Nanobody variants against a SpoIIAA-like protein

The target is a SpoIIAA-like protein from Sunxiuqinia.

Target sequence: MGIIHARFYGETPLSVFEEYFQYLANNVTTDTIRILQDHGKALPTIKPSEIDKLAHYCNLYLAGFSKVKIAYVSDTPKGIALAMLFKDQIDSTKFSIKIFSERDTALEWLSPHTKPHLIGLI

Starting nanobody, numbered sequentially along the chain: QVQLVESGGALVQPGGSLRLSCAASGFTFSLSTMKWYRQAPGKEREWVAGIEPGTGSTSYEDSVKGRFTISRDDARNTVYLQMNSLKPEDTAVYYCAAREVRLGDDLLIRFYWGQGTQVTVSS

This is the structural model for those sequences.
Amino acid sequence: MGIIHARFYGETPLSVFEEYFQYLANNVTTDTIRILQDHGKALPTIKPSEIDKLAHYCNLYLAGFSKVKIAYVSDTPKGIALAMLFKDQIDSTKFSIKIFSERDTALEWLSPHTKPHLIGLI
Amino acid sequence: QVQLVESGGALVQPGGSLRLSCAASGFTFSLSTMKWYRQAPGKEREWVAGIEPGTGSTSYEDSVKGRFTISRDDARNTVYLQMNSLKPEDTAVYYCAAREVRLGDDLLIRFYWGQGTQVTVSS
Repeated sequence: MGIIHARFYGETPLSVFEEYFQYLANNVTTDTIRILQDHGKALPTIKPSEIDKLAHYCNLYLAGFSKVKIAYVSDTPKGIALAMLFKDQIDSTKFSIKIFSERDTALEWLSPHTKPHLIGLI
Repeated sequence: QVQLVESGGALVQPGGSLRLSCAASGFTFSLSTMKWYRQAPGKEREWVAGIEPGTGSTSYEDSVKGRFTISRDDARNTVYLQMNSLKPEDTAVYYCAAREVRLGDDLLIRFYWGQGTQVTVSS
């Protein structure tokens, strides 16, 4: 039971994300997935007007999963803004998406065994 | 530092040949699927060819089959695209791309994308 670690480098056009979603659909066999999606300093060339297509690809190719949890990590204001626009276009009943500026906090959120709030109640 | 640097783009006449190179650094090339994409003026970027790590299995978009050959040199961390019988419709910026996959306790997937090299086919 693992976390999918996806990392993007350089300029990342829309076609990179289509390939990425297709790869997940064809190669991940679990019913639910947990993804650390680390964009770091990658430079997305996706325009705001293309967010509808990005969301469409996501919904289309990941249709076979019952639950998808994505920790979206970005170091850039443009990356964060695009992630917010993308999140607004996605089915929130299937997708749980949270945006982070730091990898370690993203990993903590993805972990089913790390719930400090619950630990403090005992 | 991860880099993919394409080179070899030029102006050539129809029927001519070119060999594109993509030098890779900063990741495990021998574990990576390498691909070429192209983008013609006014068109969307399209996949051209791919080559798998290990087996070296190749695949091609239909319009380039028999004319283009993708190959890799793992010792030099370089992927090539030999383009023969070039046509005006092959005019585009050609991009190198990579997908690195590692299996362990977690599945690690990394994507890399180059800056492109211009190929122009005209008389």

None of these binders has been made or assayed, so every structure and effect on binding is a prediction.

1. Tyr112→Lys replaces a ring in the binder's CDR3 loop that rests against target Tyr9. The modelled interface is essentially unchanged, and the parent sequence stays. Lysine still meets Tyr9, probably through its hydrocarbon stem, although binder Phe111 loses contact with target Val16 and Glu19.

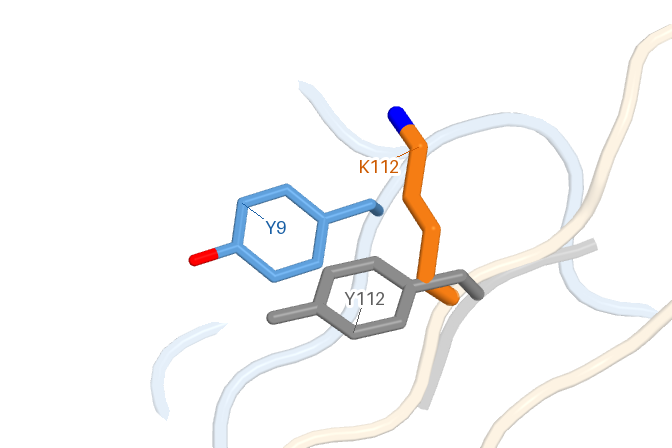
Tyr112→Lys beside target Tyr9, with the old side chain in gray, the new one in orange and target residues in blue. Here and below, any dashes link polar atoms that lie close in one sampled model; the text follows the consensus of the predictions, so the two can differ.

2. Leu107→Ile alters a CDR3 residue that touches target Ile4 and forms backbone hydrogen bonds with target Ile3 and His5. The edit is predicted to diminish binding and is dropped. The mutant has no reliable docked position, so contacts cannot explain the cost of this small change in shape.

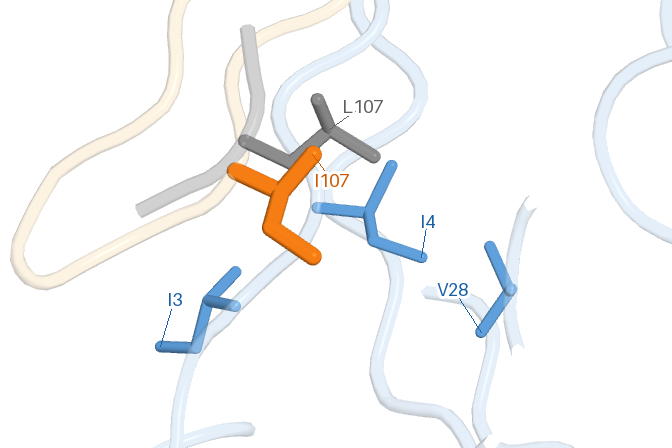
Leu107→Ile with target Ile3, Ile4 and Val28.

3. Phe111→Arg removes a CDR3 ring lying among target Phe8, Val16, Glu19 and Tyr20, at a position whose backbone pairs with target Arg7 and Tyr9. The modelled interface deteriorates, and the binder's placement becomes uncertain. A charged group is probably hard to bury in this largely hydrophobic patch, even with Glu19 nearby.

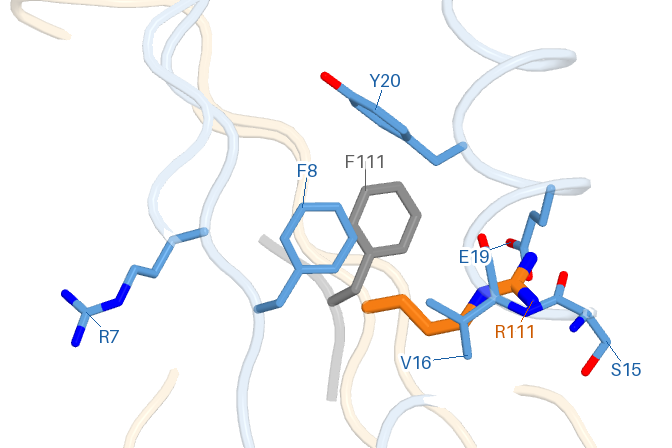
Phe111→Arg, overlaid on the parent pose, with target Arg7, Phe8, Ser15, Val16, Glu19 and Tyr20.

4. Asp106→Tyr/Tyr112→Glu changes two CDR3 positions. Asp106 touches target Ile3 and His5, hydrogen bonding to His5 and the Ile3 backbone, while Tyr112 lies against target Tyr9. Together the edits are predicted to diminish binding. No dependable complex emerges. Losing the aspartate's hydrogen bonds is a plausible cause, but this mutant cannot separate the two effects.

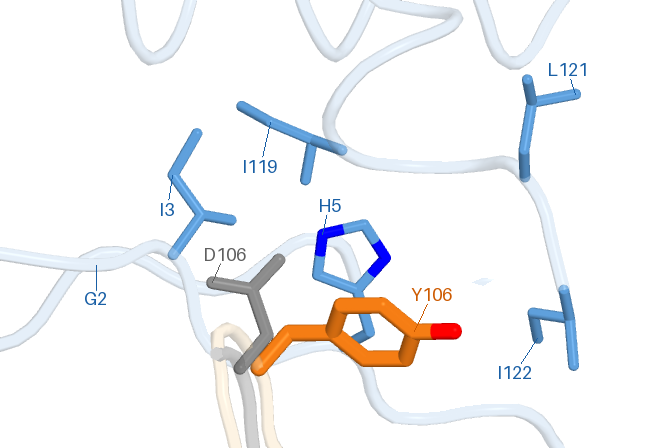
Asp106→Tyr with target Gly2, Ile3, His5, Ile119, Leu121 and Ile122.

5. Arg99→Glu reverses the charge of a CDR3 residue that forms a salt bridge with target Glu19 and leans on target Tyr23. The modelled interface deteriorates, leaving no well-defined arrangement. Glutamate would likely repel Glu19 where arginine attracts it.

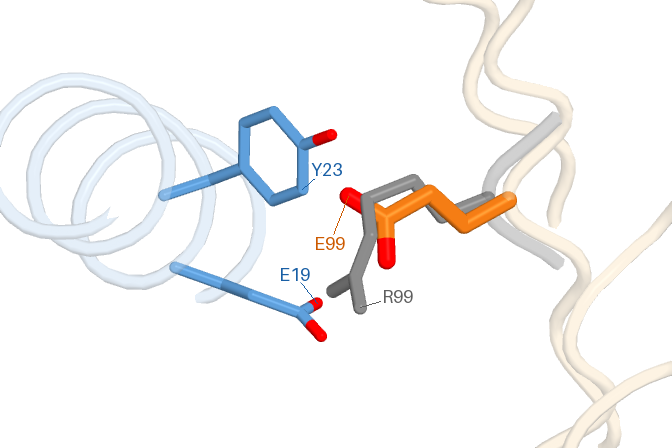
Arg99→Glu with target Glu19 and Tyr23.

6. Ile109→His concerns a CDR3 residue whose backbone pairs with target His5 and Arg7 and whose side chain meets target Tyr23. This edit is predicted to diminish binding. The mutant cannot be placed with confidence, perhaps because a polar ring is a poor substitute for an aliphatic group against the target helix.

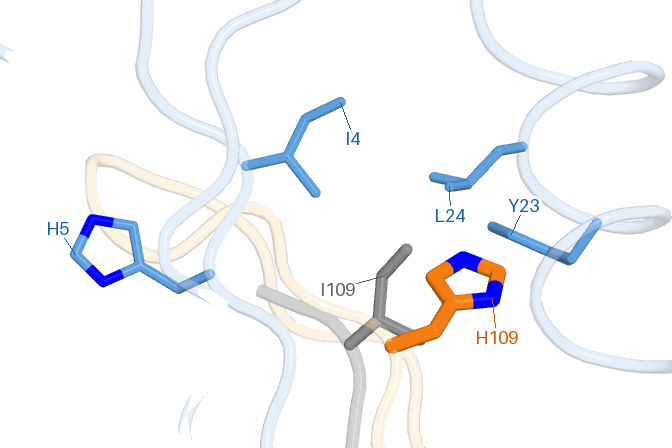
Ile109→His, overlaid on the parent pose, with target Ile4, His5, Tyr23 and Leu24.

7. Glu100→Lys/Leu107→Pro combines two CDR3 edits. Glu100 has no consistent target contact, whereas Leu107 touches target Ile4 and pairs with the backbone on either side of it. The modelled interface deteriorates, and the docking is unresolved. Proline lacks an amide hydrogen and would probably disrupt that pairing, though the charge reversal may also contribute.

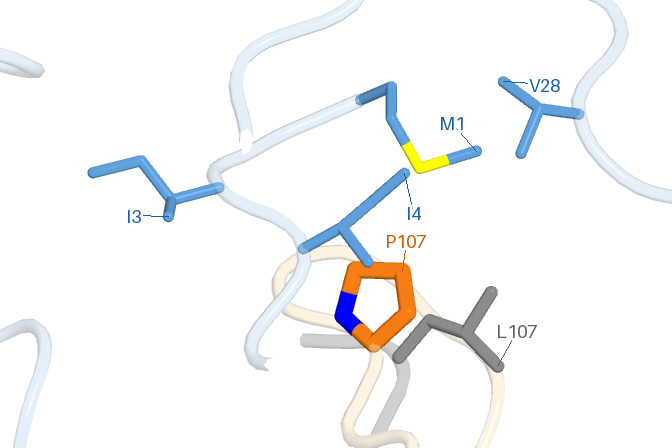
Leu107→Pro with target Met1, Ile3, Ile4 and Val28.

8. Asp105→Asn/Arg110→Tyr also lies in CDR3, where Asp105 grazes target Gly2 and Arg110 rests on target Arg7 and Tyr9. The pair is predicted to boost binding, and this mutant becomes the parent sequence. Asn105 only brushes target Met1 and Gly2, while Tyr110 keeps both of the arginine's partners. A neutral ring may suit the positively charged Arg7 better, but this comparison alone credits neither edit.

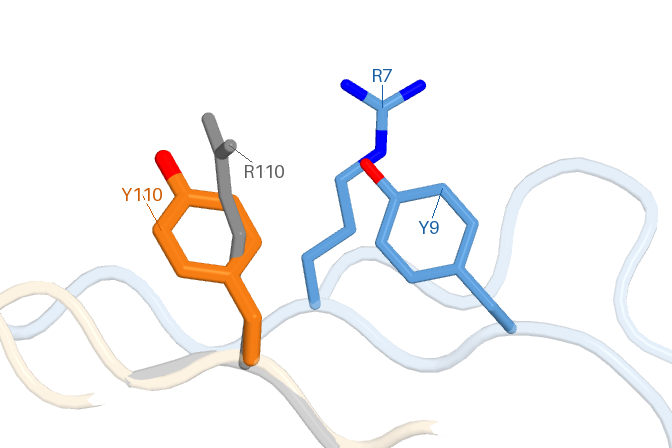
Arg110→Tyr with target Arg7 and Tyr9.

9. Tyr110→Arg takes the ring away from target Arg7 and Tyr9 while keeping binder Asn105. The modelled interface deteriorates, so tyrosine stays. Of those two partners, arginine retains only Tyr9. This isolates a contribution from Tyr110, plausibly because it covers Arg7 without repelling it.

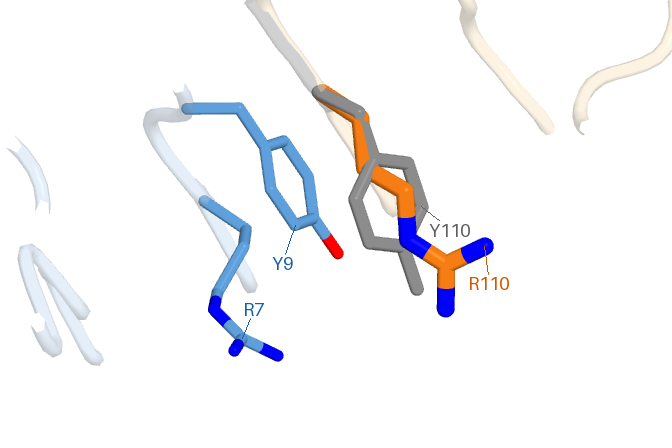
Tyr110→Arg with target Arg7 and Tyr9.

10. Leu107→Thr shortens a residue that, in the current parent sequence, contacts target Ile4 and pairs with the backbone of target His5. Predicted binding stays about level, and leucine is kept. Threonine holds both contacts and adds a backbone bond to target Ile3, while binder Ile109 gains contact with Ile4. Threonine is β-branched like isoleucine, so branching alone cannot explain mutant 2.

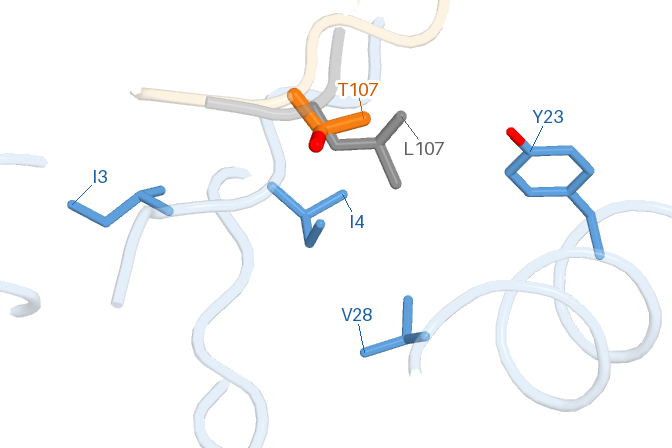
Leu107→Thr with target Ile3, Ile4, Tyr23 and Val28.

11. Leu103→Trp enlarges a CDR3 residue that has no persistent contact with the target. The modelled interface improves, and the edit joins the parent sequence. Tryptophan reaches target Met1, Asn27 and Val28 and hydrogen bonds to target Tyr23. Elsewhere, binder Val2 now meets target Tyr9, and binder Ile109 meets target Ala6 and Tyr20. The indole appears to span a gap that leucine cannot, while also supplying a hydrogen bond donor.

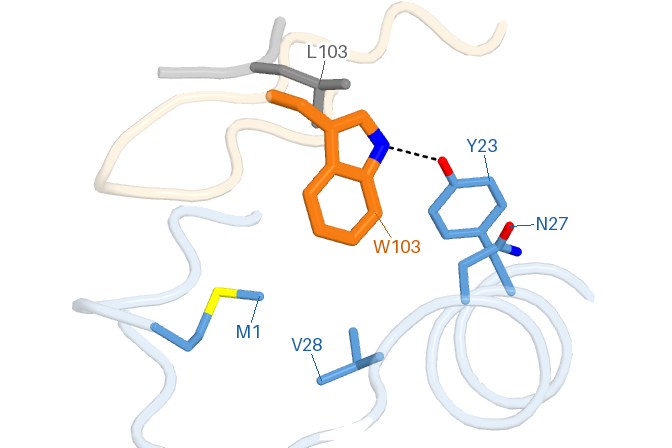
Leu103→Trp with target Met1, Tyr23, Asn27 and Val28.

12. Arg99→Lys/Leu108→Thr changes the arginine that engages target Glu19 and Tyr23, along with a CDR3 leucine lying on target His5. The combination is predicted to diminish binding sharply. Lys99 keeps the salt bridge but leaves Tyr23, and Thr108 still touches His5. Also lost are the contact of binder Val2 with target Tyr9 and the hydrogen bonds from binder Trp103 and Leu107 to target Tyr23 and Ile3, respectively. Arginine's flat head group may help position Tyr23, although either edit could be responsible.

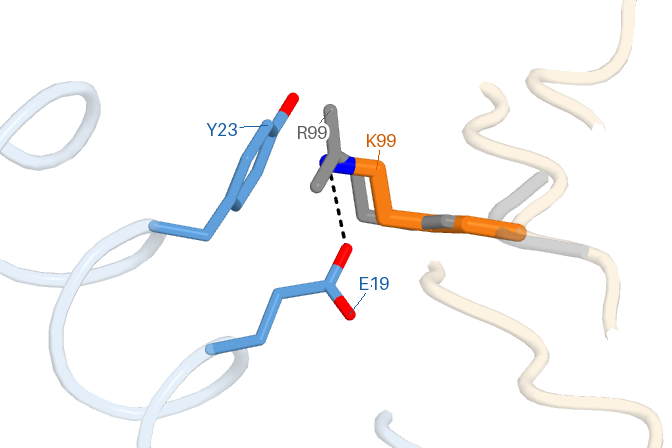
Arg99→Lys with target Glu19 and Tyr23.

13. Val101→Met lengthens a CDR3 side chain that sits against target Tyr23. The modelled interface deteriorates. Methionine still touches Tyr23, while binder Val2 parts from target Tyr9. These contacts offer little explanation, though a compact, less flexible side chain may fit better here.

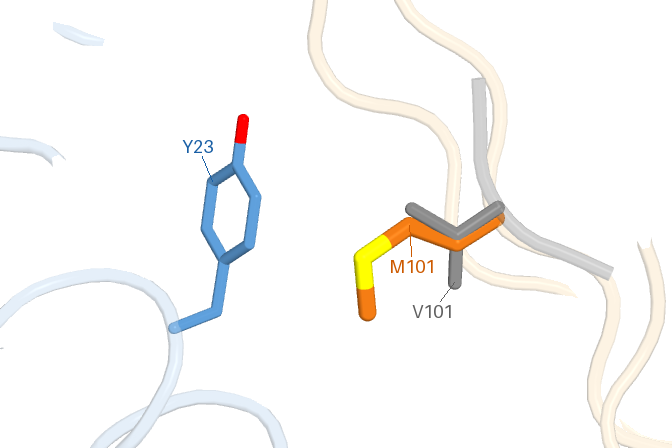
Val101→Met beside target Tyr23, with the parent binder overlaid on the mutant pose.

14. Ile109→Asn puts an amide where isoleucine now contacts target Ala6, Tyr20 and Tyr23. It is predicted to diminish binding greatly, and no trustworthy pose remains. As with histidine, the likely cost is burying a polar group in a hydrophobic site.

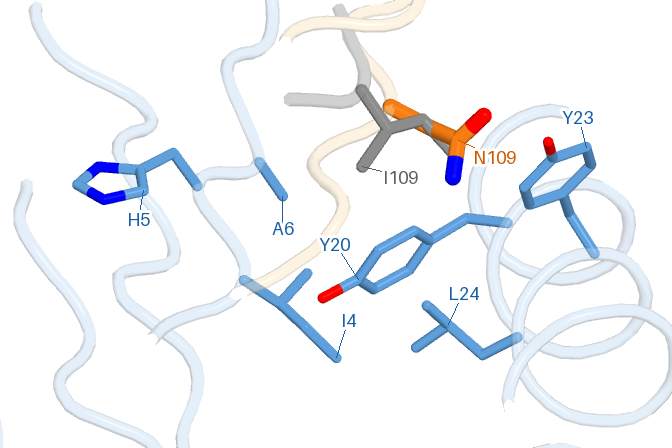
Ile109→Asn, overlaid on the parent pose, with target Ile4, His5, Ala6, Tyr20, Tyr23 and Leu24.

15. Asp106→Val replaces a residue that touches target Gly2, Ile3 and His5 and hydrogen bonds to the last two. The modelled interface deteriorates severely, with the binder's position left in doubt. Valine's side chain cannot accept hydrogen bonds, which suggests that the carboxylate anchors this part of the loop.

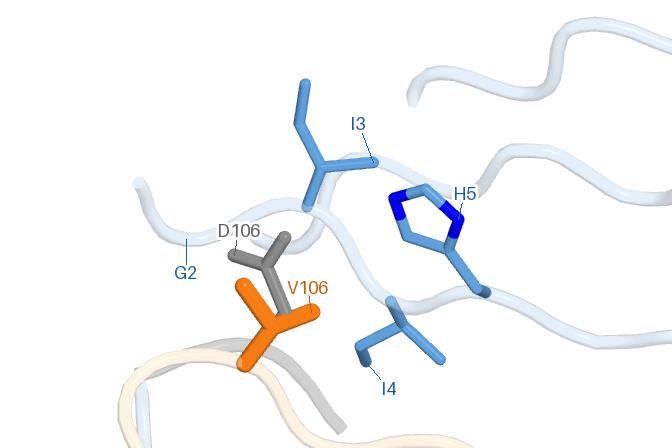
Asp106→Val with target Gly2, Ile3, Ile4 and His5.

16. Tyr112→Trp enlarges the ring that rests on target Tyr9. The edit is predicted to diminish binding markedly. Tryptophan keeps that contact, but binder Trp103 loses its hydrogen bond to target Tyr23, and binder Ile109 loses target Ala6 and Tyr20. Since flexible lysine is tolerated in mutant 1, the rigid bulk of the indole may be shifting the loop.

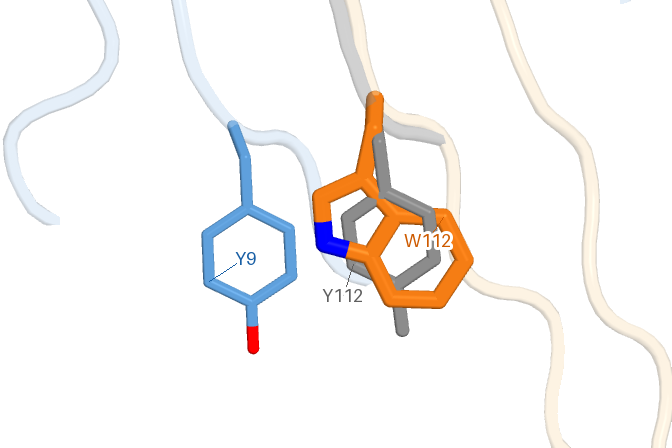
Tyr112→Trp with target Tyr9.

17. Arg99→Leu/Ile109→His alters two binder residues that touch target Tyr23. Arg99 also bridges to target Glu19, and Ile109 also meets target Ala6 and Tyr20. The modelled interface deteriorates greatly, and no convincing complex forms. Histidine is already unfavorable alone in mutant 6, and losing the salt bridge may add to the cost.

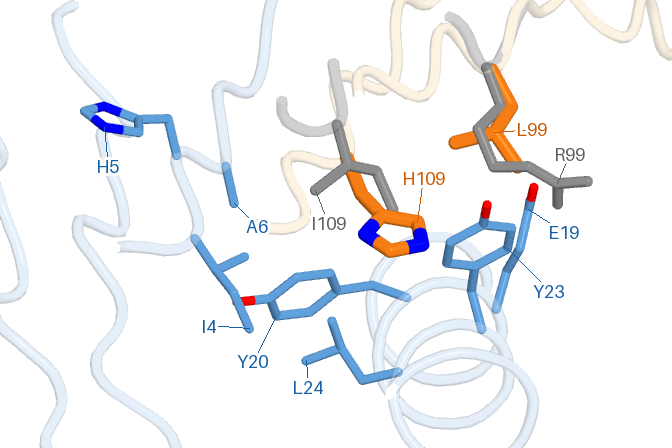
Arg99→Leu/Ile109→His, overlaid on the parent pose, with target Ile4, His5, Ala6, Glu19, Tyr20, Tyr23 and Leu24.

18. Ile109→Leu moves the branch point of the side chain lying against target Ala6, Tyr20 and Tyr23. This is predicted to boost binding, and the edit is kept. Leucine preserves the backbone bonds to target His5 and Arg7, holds both tyrosines, and trades Ala6 for target Leu24. Its shape probably carries hydrophobic bulk farther toward the helix.

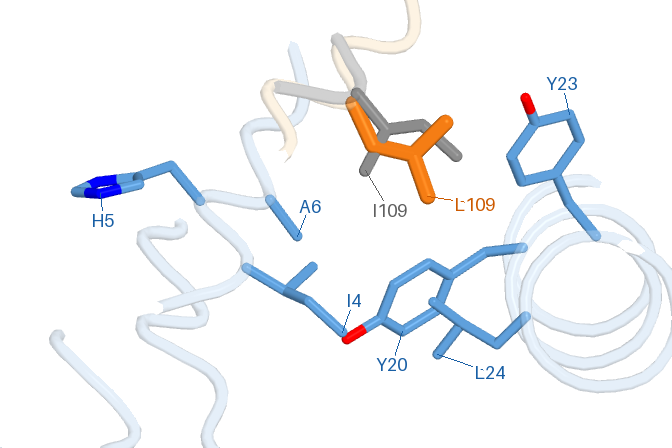
Ile109→Leu with target Ile4, His5, Ala6, Tyr20, Tyr23 and Leu24.

The best design of the series is mutant 18, carrying Leu103→Trp/Asp105→Asn/Ile109→Leu/Arg110→Tyr. Its interface is confidently modelled, and its predicted binding is far better than that of the starting nanobody.

Final sequence: QVQLVESGGALVQPGGSLRLSCAASGFTFSLSTMKWYRQAPGKEREWVAGIEPGTGSTSYEDSVKGRFTISRDDARNTVYLQMNSLKPEDTAVYYCAAREVRWGNDLLLYFYWGQGTQVTVSS

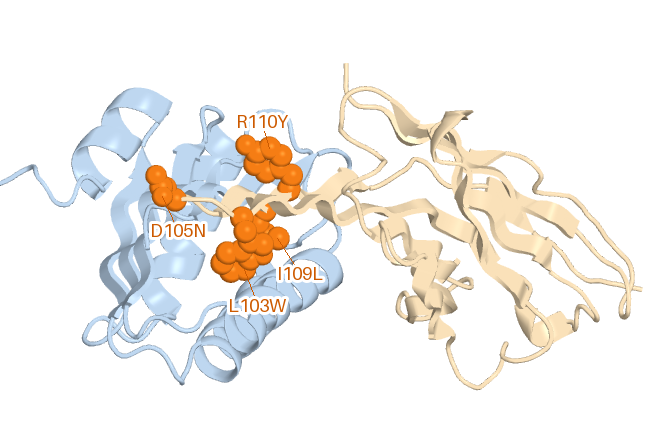
The final complex, with the target in pale blue, the binder in pale orange and side chains that differ from the start as orange spheres.

The predictions favor a CDR3 that runs as a strand beside the target's N-terminal strand, with binder residues 107, 109 and 111 bonding to the backbone from target Ile3 to Tyr9. Facing the target helix, they favor leucine at binder position 109, phenylalanine at 111, compact valine at 101 and tryptophan at 103. Binder Asp106 supplies hydrogen bonds at one end of the strand, and Tyr110 suits the surface over target Arg7. Binder Arg99 engages both Glu19 and Tyr23 of the target. Among the unedited binder residues, Lys35 and Tyr37 also bond to Glu19, and Trp113 covers target Glu11, Pro13 and Val16.

In the binder, the predictions disfavor polar side chains at 109, arginine at 110 or 111, negative charge at 99, a hydrophobic replacement for Asp106, methionine at 101 and tryptophan at 112. Position 107 tolerates threonine but fares worse with isoleucine, and proline there is suspect, although it appears only alongside another edit.